Interviewer: How does a binder cover a surface where aromatic rings and small hydrophobic side chains lie among arginines and histidines? That is the problem at this site on a PqqD family protein from Ectothiorhodospiraceae.

The target sequence is: MASAPDPNPATTQRCWQAATLPAAHIRQWEQRWVVYDHRSGETHLLEGAAGALFQWLHQAPRTEMELIEKCDRDWGQDVADAEAFTEQLLAELRRRQLVKERK

The starting minibinder, 75 residues long, is: SREEKIRPALNFAAALYLIIMESSGKEEDDDDVDELKELLKEVLKDDGVDVSEEELKELFEELREAVKERRRRRR

Predicted complex (target, then binder):
């Protein structure tokens, strides 16, 4: 799918980070991640792309462009719009308070 | 409180244990059991809760019961 270039990249380059959780609180088995958030006492089950993206963000903060590029590279064959897909994953992770925008 | 930190940690360990048992064809391995016990101890220590070896043993038996209950409820 081809789309027009976005406006000023500097105004759309959001940076994301994962909540600071101890490494022991994030465990992966195949395509499932079990994440213990000691702050709320909640345990989250993340699957597939959501889990993978969370883990990648847990390693280091990433710009939204980097996240879109990763999702396109890893799952672009299965989705028509990598940007929308990425925004949906980030919204889910943000709702769970597992990621937040950095600034 | 101590109990408020223990219950969520047990829930986390139980969720992970269930996934491992489903993936491994439902055969419990002594290495997996030891790893889960160490994980539970580490998570509790991160939350400021030190457990004795006796308490850890009791908590793990509680973990096993929770997993057995979840497996009966068809997933």
């Amino acid at each position: 799918m081809a789309s027009a270039p976005d406006p000023n990249p500097a105004t759309t380059q959001r940076c994301w980070q994962a909540a600071t959780l101890p490494a022991a609180h994030i465990r992966q088995w195949e395509q499932r991640w079990v994440v213990y958030d000691h702050r709320s006492g909640e345990t989250h089950l993340l699957e597939g792309a959501a889990g993978a993206l969370f883990q990648w963000l847990h390693q280091a903060p990433r710009t939204e462009m980097e996240l879109i590029e990763k999702c396109d590279r890893d799952w672009g064959q299965d989705v028509a719009d990598a940007e929308a897909f990425t925004e949906q994953l980030l919204a889910e992770l943000r709702r769970r308070q597992l990621v937040k925008e950095r600034k | 409180s101590r109990e408020e930190k223990i219950r969520p940690a047990l829930n986390f360990a139980a969720a992970l244990y269930l996934i491992i048992m489903e993936s491994s064809g439902k055969e419990e391995d002594d290495d997996d059991v030891d790893e889960l016990k160490e994980l539970l101890k580490e998570v509790l220590k991160d939350d400021g809760v030190d457990v004795s070896e006796e308490e850890l043993k009791e908590l793990f038996e509680e973990l096993r019961e929770a997993v057995k209950e979840r497996r009966r409820r068809r997933r």

Designer: It has to bury nonpolar surface while leaving polar groups with partners or access to water. Two of its helices face the site. Every structure here is computed, and each verdict on binding comes from assessing those models, with nothing measured.

Interviewer: The first round puts arginine in place of Glu22, which forms a salt bridge from the binder's first helix to the target's Arg32. What happens?

Designer: The substitution is predicted to impair binding. Arg22 finds no steady partner, and the binder's Ile19 also loses contact with Arg32. The likely cause is that attraction between opposite charges becomes repulsion.

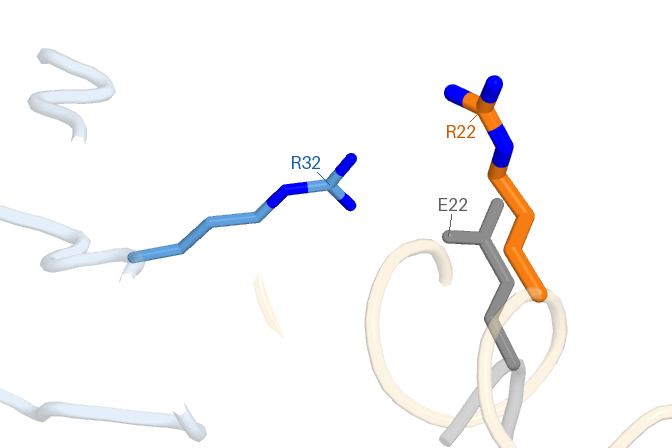
Arginine (orange) in place of Glu22 (gray), with target Arg32 in blue. Each close-up shows one of several predicted models, with close polar atoms joined by dashes; only those that persist from model to model count as bonds in the text.

Interviewer: What about leucine in place of Ser23, a loop residue that touches the target's Trp29 and hydrogen bonds to it?

Designer: That design is expected to be a weaker binder. Leucine still meets the ring, but the hydrogen bond goes, as does the contact between binder Ile19 and target Arg32. Extra hydrophobic bulk apparently fails to compensate.

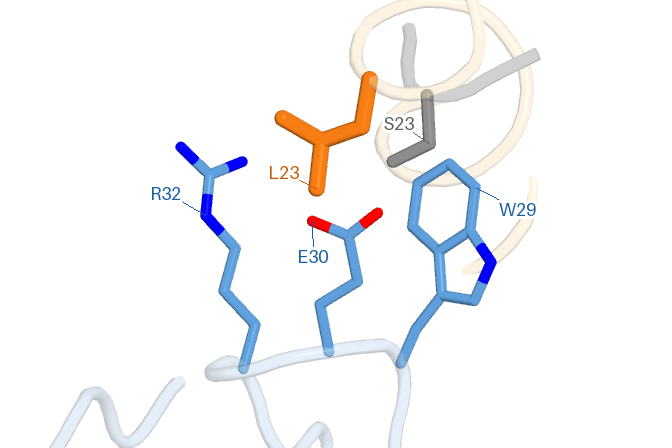
Leucine in place of Ser23, with target Trp29, Glu30 and Arg32.

Interviewer: And serine in place of Asn11, which only grazes the target's Thr43?

Designer: It is predicted to impair binding. Serine makes no lasting contact, and binder Ile19 again parts from target Arg32. So faint an original contact does little to explain the result.

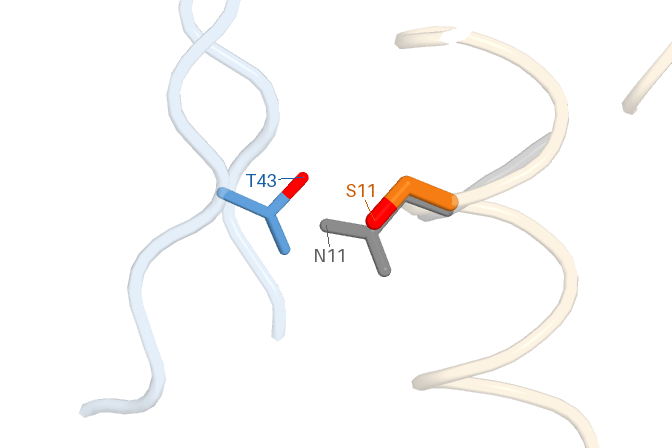
Serine in place of Asn11, with target Thr43.

Interviewer: Next come serine in place of Pro8 and tryptophan in place of Leu39. The proline rests on the target's Tyr36 and Gly41, while the leucine, in the second helix, meets its Ala24 and Arg27.

Designer: Together they are predicted to impair binding severely. The binder cannot be placed reliably on the target, so there are no new contacts to read, and neither substitution can be blamed alone.

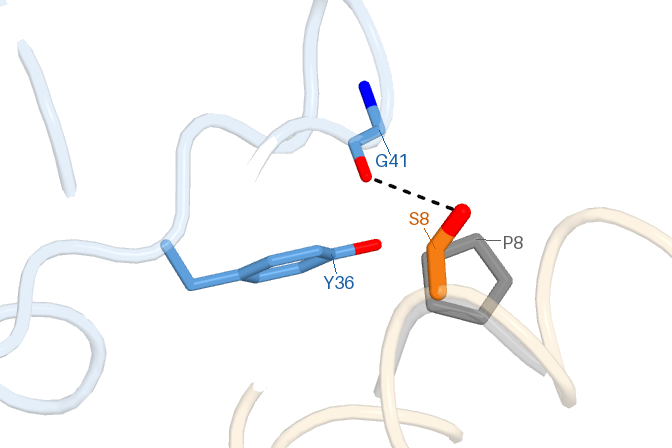
Serine in place of Pro8, with target Tyr36 and Gly41.

Interviewer: Another round pairs phenylalanine in place of Ile19 with aspartate in place of the binder's Glu42. The isoleucine lies against the target's Trp29 and Arg32, the glutamate against its Ala24.

Designer: A much weaker binder is expected, with no dependable arrangement of the complex. The ring might crowd its neighbors, or the shorter acid might lose its reach, but the effects cannot be separated.

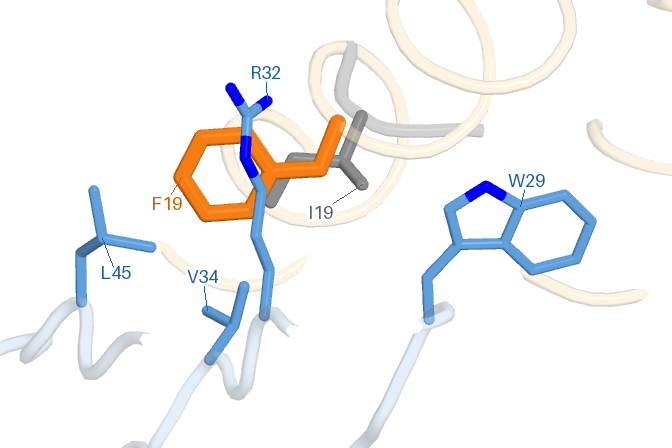
Phenylalanine in place of Ile19, with target Trp29, Arg32, Val34 and Leu45.

Interviewer: What does valine in place of Pro8 do by itself, at that contact with the target's Tyr36 and Gly41?

Designer: It is predicted to impair binding greatly, leaving the binder's position uncertain. Valine is also small and nonpolar, so proline's compact ring or its constraint on the backbone probably matters.

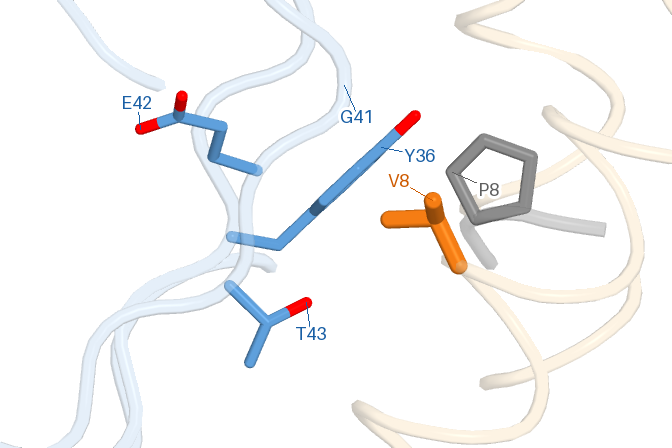
Valine in place of Pro8, with target Tyr36, Gly41, Glu42 and Thr43.

Interviewer: How about leucine in place of Ala15, which brushes the target's Val34 and Thr43 from the first helix?

Designer: Predicted binding is about the same. Leucine settles against Val34, and binder Phe12 gains contact with target Thr43. There seems to be room, but little reward for filling it. The starting design remains the running best.

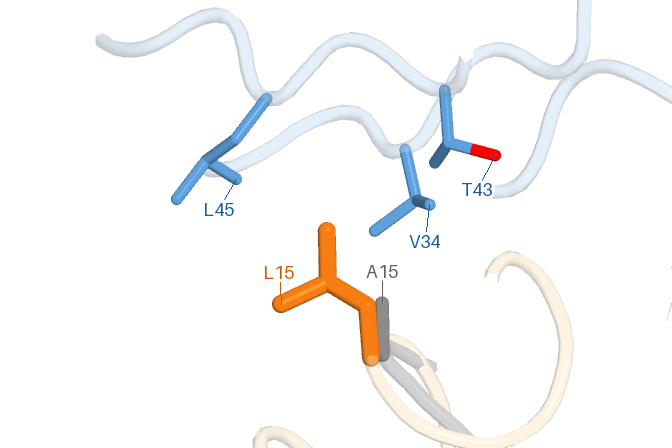
Leucine in place of Ala15, with target Val34, Thr43 and Leu45.

Interviewer: In the same helix, consider tryptophan in place of Phe12, whose ring sits against the target's His25, Val34 and Tyr36.

Designer: This is expected to be a far weaker binder. No trustworthy bound position emerges. Plausibly the fused rings are too bulky for the space among those side chains.

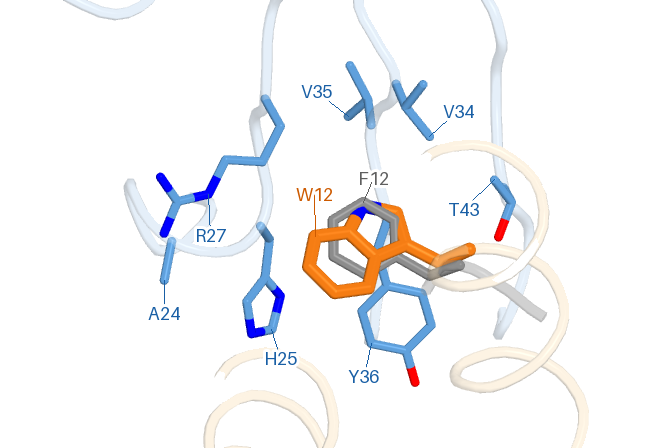
Tryptophan in place of Phe12, with target residues including His25, Val34 and Tyr36.

Interviewer: And methionine in place of Phe12, among those same target residues?

Designer: That too is predicted to impair binding sharply, and the complex is again uncertain. A flexible hydrophobic chain probably cannot reproduce the flat face of a ring.

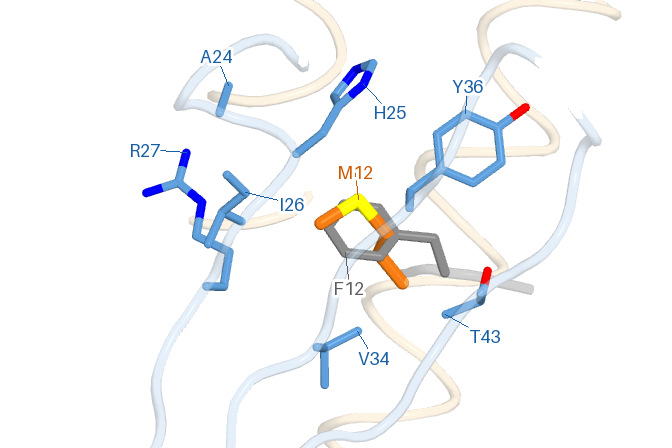
Methionine in place of Phe12, with target residues including His25, Val34 and Tyr36.

Interviewer: What follows from glutamine in place of Leu39, which leans on the target's Ala24 and Arg27?

Designer: Binding is predicted to be essentially unchanged, so the substitution is not kept. Glutamine hydrogen bonds to the target's Ala24 backbone and to Arg27, while binder Leu16 picks up target Val34. Polar contacts seem to trade evenly for the lost packing.

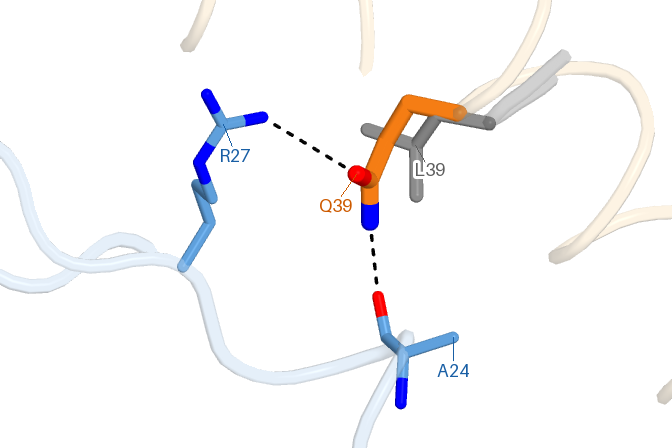
Glutamine in place of Leu39, with target Ala24 and Arg27.

Interviewer: Now take tryptophan in place of Ile19, beside the target's Trp29 and Arg32, with tyrosine in place of Leu39, beside its Ala24 and Arg27.

Designer: The pair is expected to make a much weaker binder. The model offers no reliable docking. Crowding by the larger rings is a reasonable guess, though either or both could be responsible.

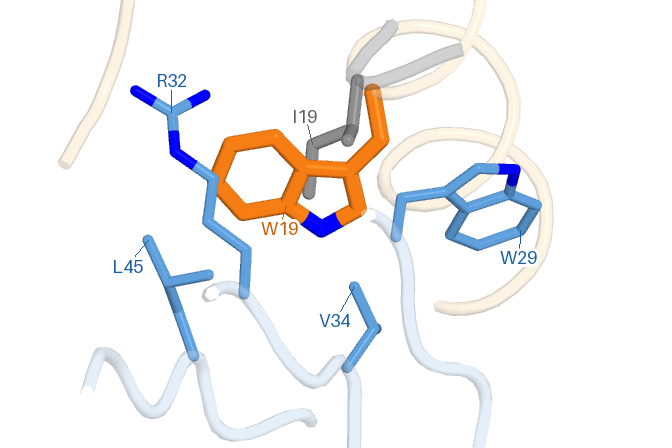
Tryptophan in place of Ile19, with target Trp29, Arg32, Val34 and Leu45.

Interviewer: What of isoleucine in place of Ala9, a first-helix residue that scarcely reaches the target's Tyr36?

Designer: Predicted binding holds level, and the running best stays. Isoleucine contacts Tyr36 and binder Val43 meets target Ala24, but binder Asp46 loses its hydrogen bond to target His25. The gains and the loss may cancel.

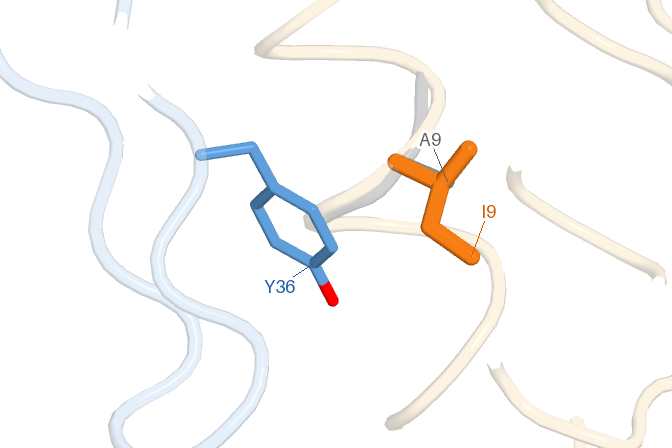
Isoleucine in place of Ala9, with target Tyr36.

Interviewer: Then serine in place of Asp46, the second-helix residue making that bond to the target's His25?

Designer: A weaker binder is expected. Serine also hydrogen bonds to His25, so the contacts leave the difference unexplained.

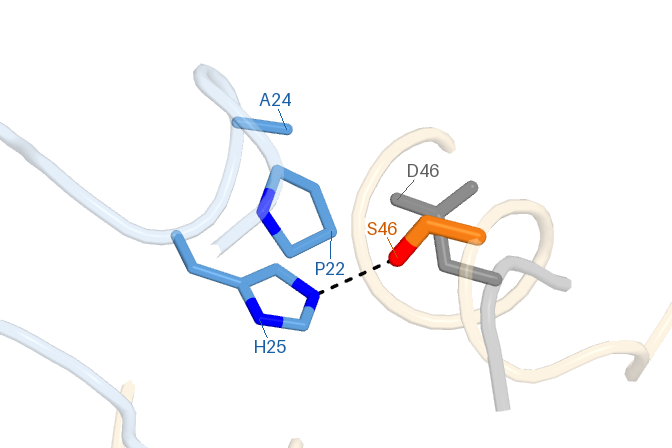
Serine in place of Asp46, with target Pro22, Ala24 and His25.

Interviewer: How does asparagine in place of Phe12 fare, where the ring meets the target's His25, Val34 and Tyr36?

Designer: It is predicted to impair binding heavily, with no credible placement of the binder. A small amide presumably leaves that patch poorly covered and is costly to remove from water.

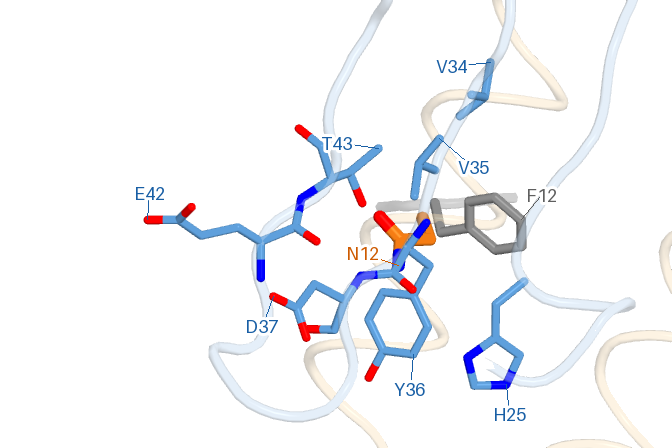
Asparagine in place of Phe12, overlaid on the earlier design's pose, with target residues including His25, Val34 and Tyr36.

Interviewer: In the second helix, a round combines arginine in place of Glu35 with serine in place of Asp47. The glutamate skims the target's Arg27, and the aspartate hydrogen bonds to its Tyr36.

Designer: The combination is predicted to impair binding. Arg35 has no stable contact and Ser47 hardly reaches Tyr36, although binder Leu16 gains target Val34. The lost hydrogen bond or repulsion from Arg27 could each contribute.

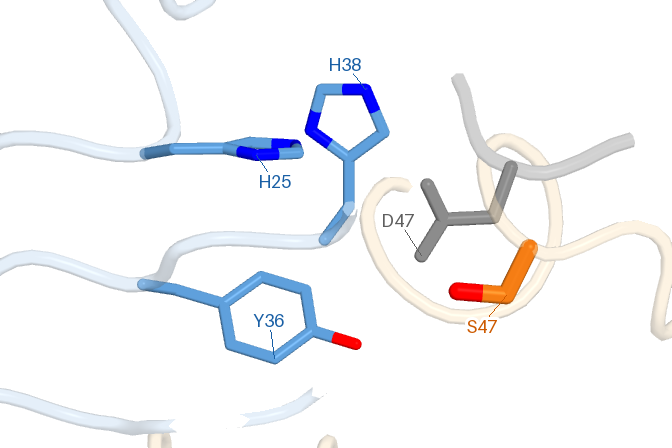
Serine in place of Asp47, with target His25, Tyr36 and His38.

Interviewer: What about tyrosine in place of Phe12, against the target's His25, Val34 and Tyr36?

Designer: This is predicted to improve binding, and it becomes the running best. The ring keeps those contacts and the tyrosine adds hydrogen bonds to the backbone of target Ala24 and Ile26. Binder Leu16 also gains target Val34, and binder Val43 gains target Ala24. Tyrosine likely preserves the fit of a six-membered ring while bringing a hydroxyl within reach of backbone partners.

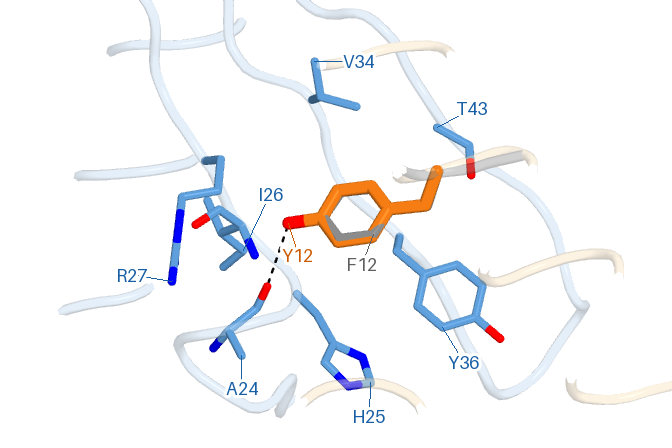
Tyrosine in place of Phe12, with target residues including Ala24, His25, Ile26, Val34 and Tyr36.

Interviewer: With Tyr12 carried forward, what does glutamine in place of Asp47 do, given the aspartate's hydrogen bond to the target's Tyr36?

Designer: The result is expected to be a stronger binder and takes over as the running best. Glutamine retains the bond and also lies against target Tyr36 and His38. Its longer, neutral side chain probably sits more comfortably beside those rings.

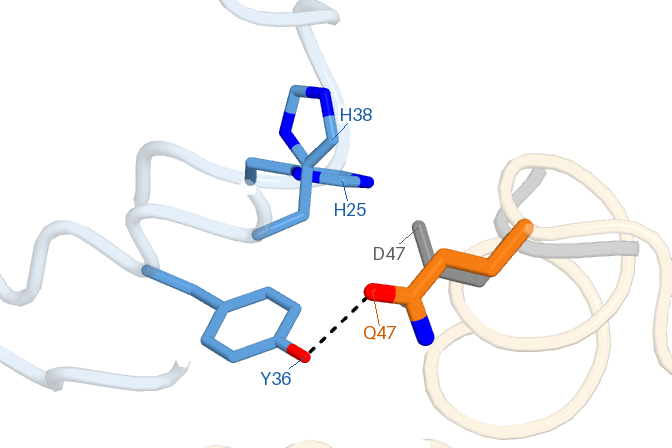
Glutamine in place of Asp47, with target His25, Tyr36 and His38.

Interviewer: On top of Tyr12 and Gln47 come isoleucine in place of Lys5 and tyrosine in place of Asp46. The lysine, in the first helix, grazes the target's Tyr36. The aspartate now touches its Pro22 as well as bonding to its His25.

Designer: Together they are predicted to improve binding, and both are kept. Ile5 still only grazes Tyr36, while Tyr46 exchanges the hydrogen bond for packing across target Pro22, His25 and His38. Binder Ser23 and Gln47 stop packing against target Trp29 and Tyr36, respectively. Broader coverage by the new ring is a plausible reason, but neither substitution is examined alone.

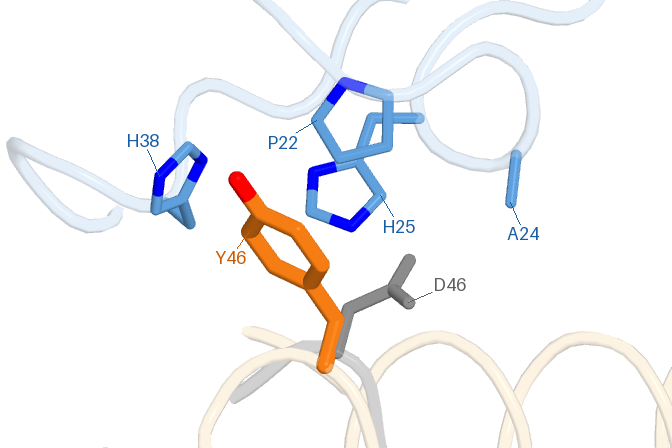
Tyrosine in place of Asp46, with target Pro22, Ala24, His25 and His38.

Interviewer: Which design is best overall?

Designer: The one carrying Ile5, Tyr12, Tyr46 and Gln47, which is expected to be a much stronger binder than the start and has a confidently modelled interface.

Its sequence is: SREEIIRPALNYAAALYLIIMESSGKEEDDDDVDELKELLKEVLKYQGVDVSEEELKELFEELREAVKERRRRRR

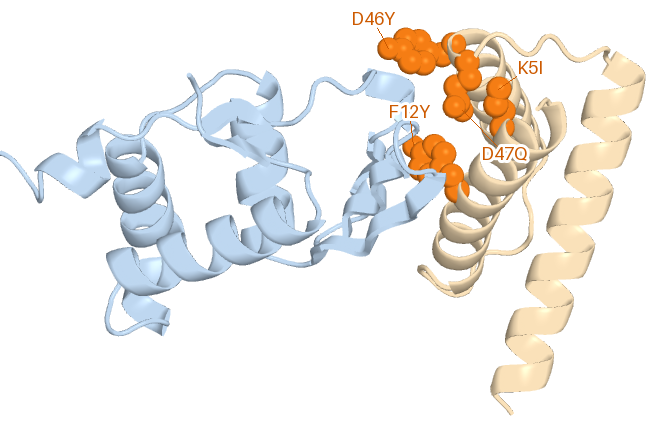
The final complex, with the target pale blue, the binder pale orange and side chains that differ from the start as orange spheres.

Interviewer: So what does this target want from a binder?

Designer: In the first helix, the predictions favor a six-membered aromatic ring at position 12, preferably tyrosine. In the final model it covers target His25, Val34 and Tyr36 and hydrogen bonds to the target backbone from Ala24 through Ile26. They also favor proline at position 8, against target Tyr36 and Gly41, and an acid at 22, opposite target Arg32. Between them, the binder's aliphatic Leu16, Ile19 and Ile20 cover the patch formed by target Arg27, Trp29, Arg32 and Val34.

In the second helix, they favor glutamine at 47, bonding to target Tyr36, and tyrosine at 46 against the target's proline and histidines, at least when accompanied by Ile5. Binder Glu42 and Val43 add packing, and position 39 accepts leucine or glutamine.

Larger aliphatic residues at binder positions 9 and 15 add contacts without predicted benefit. The predictions argue against reversing the charge at 22, leucine at 23, and serine at 11 or 46, and they suggest caution with aromatics at 19 and 39, though that evidence comes only from paired substitutions. Among single changes, they most strongly disfavor valine at 8 and tryptophan, methionine or asparagine at 12, where shape appears to matter as much as hydrophobicity.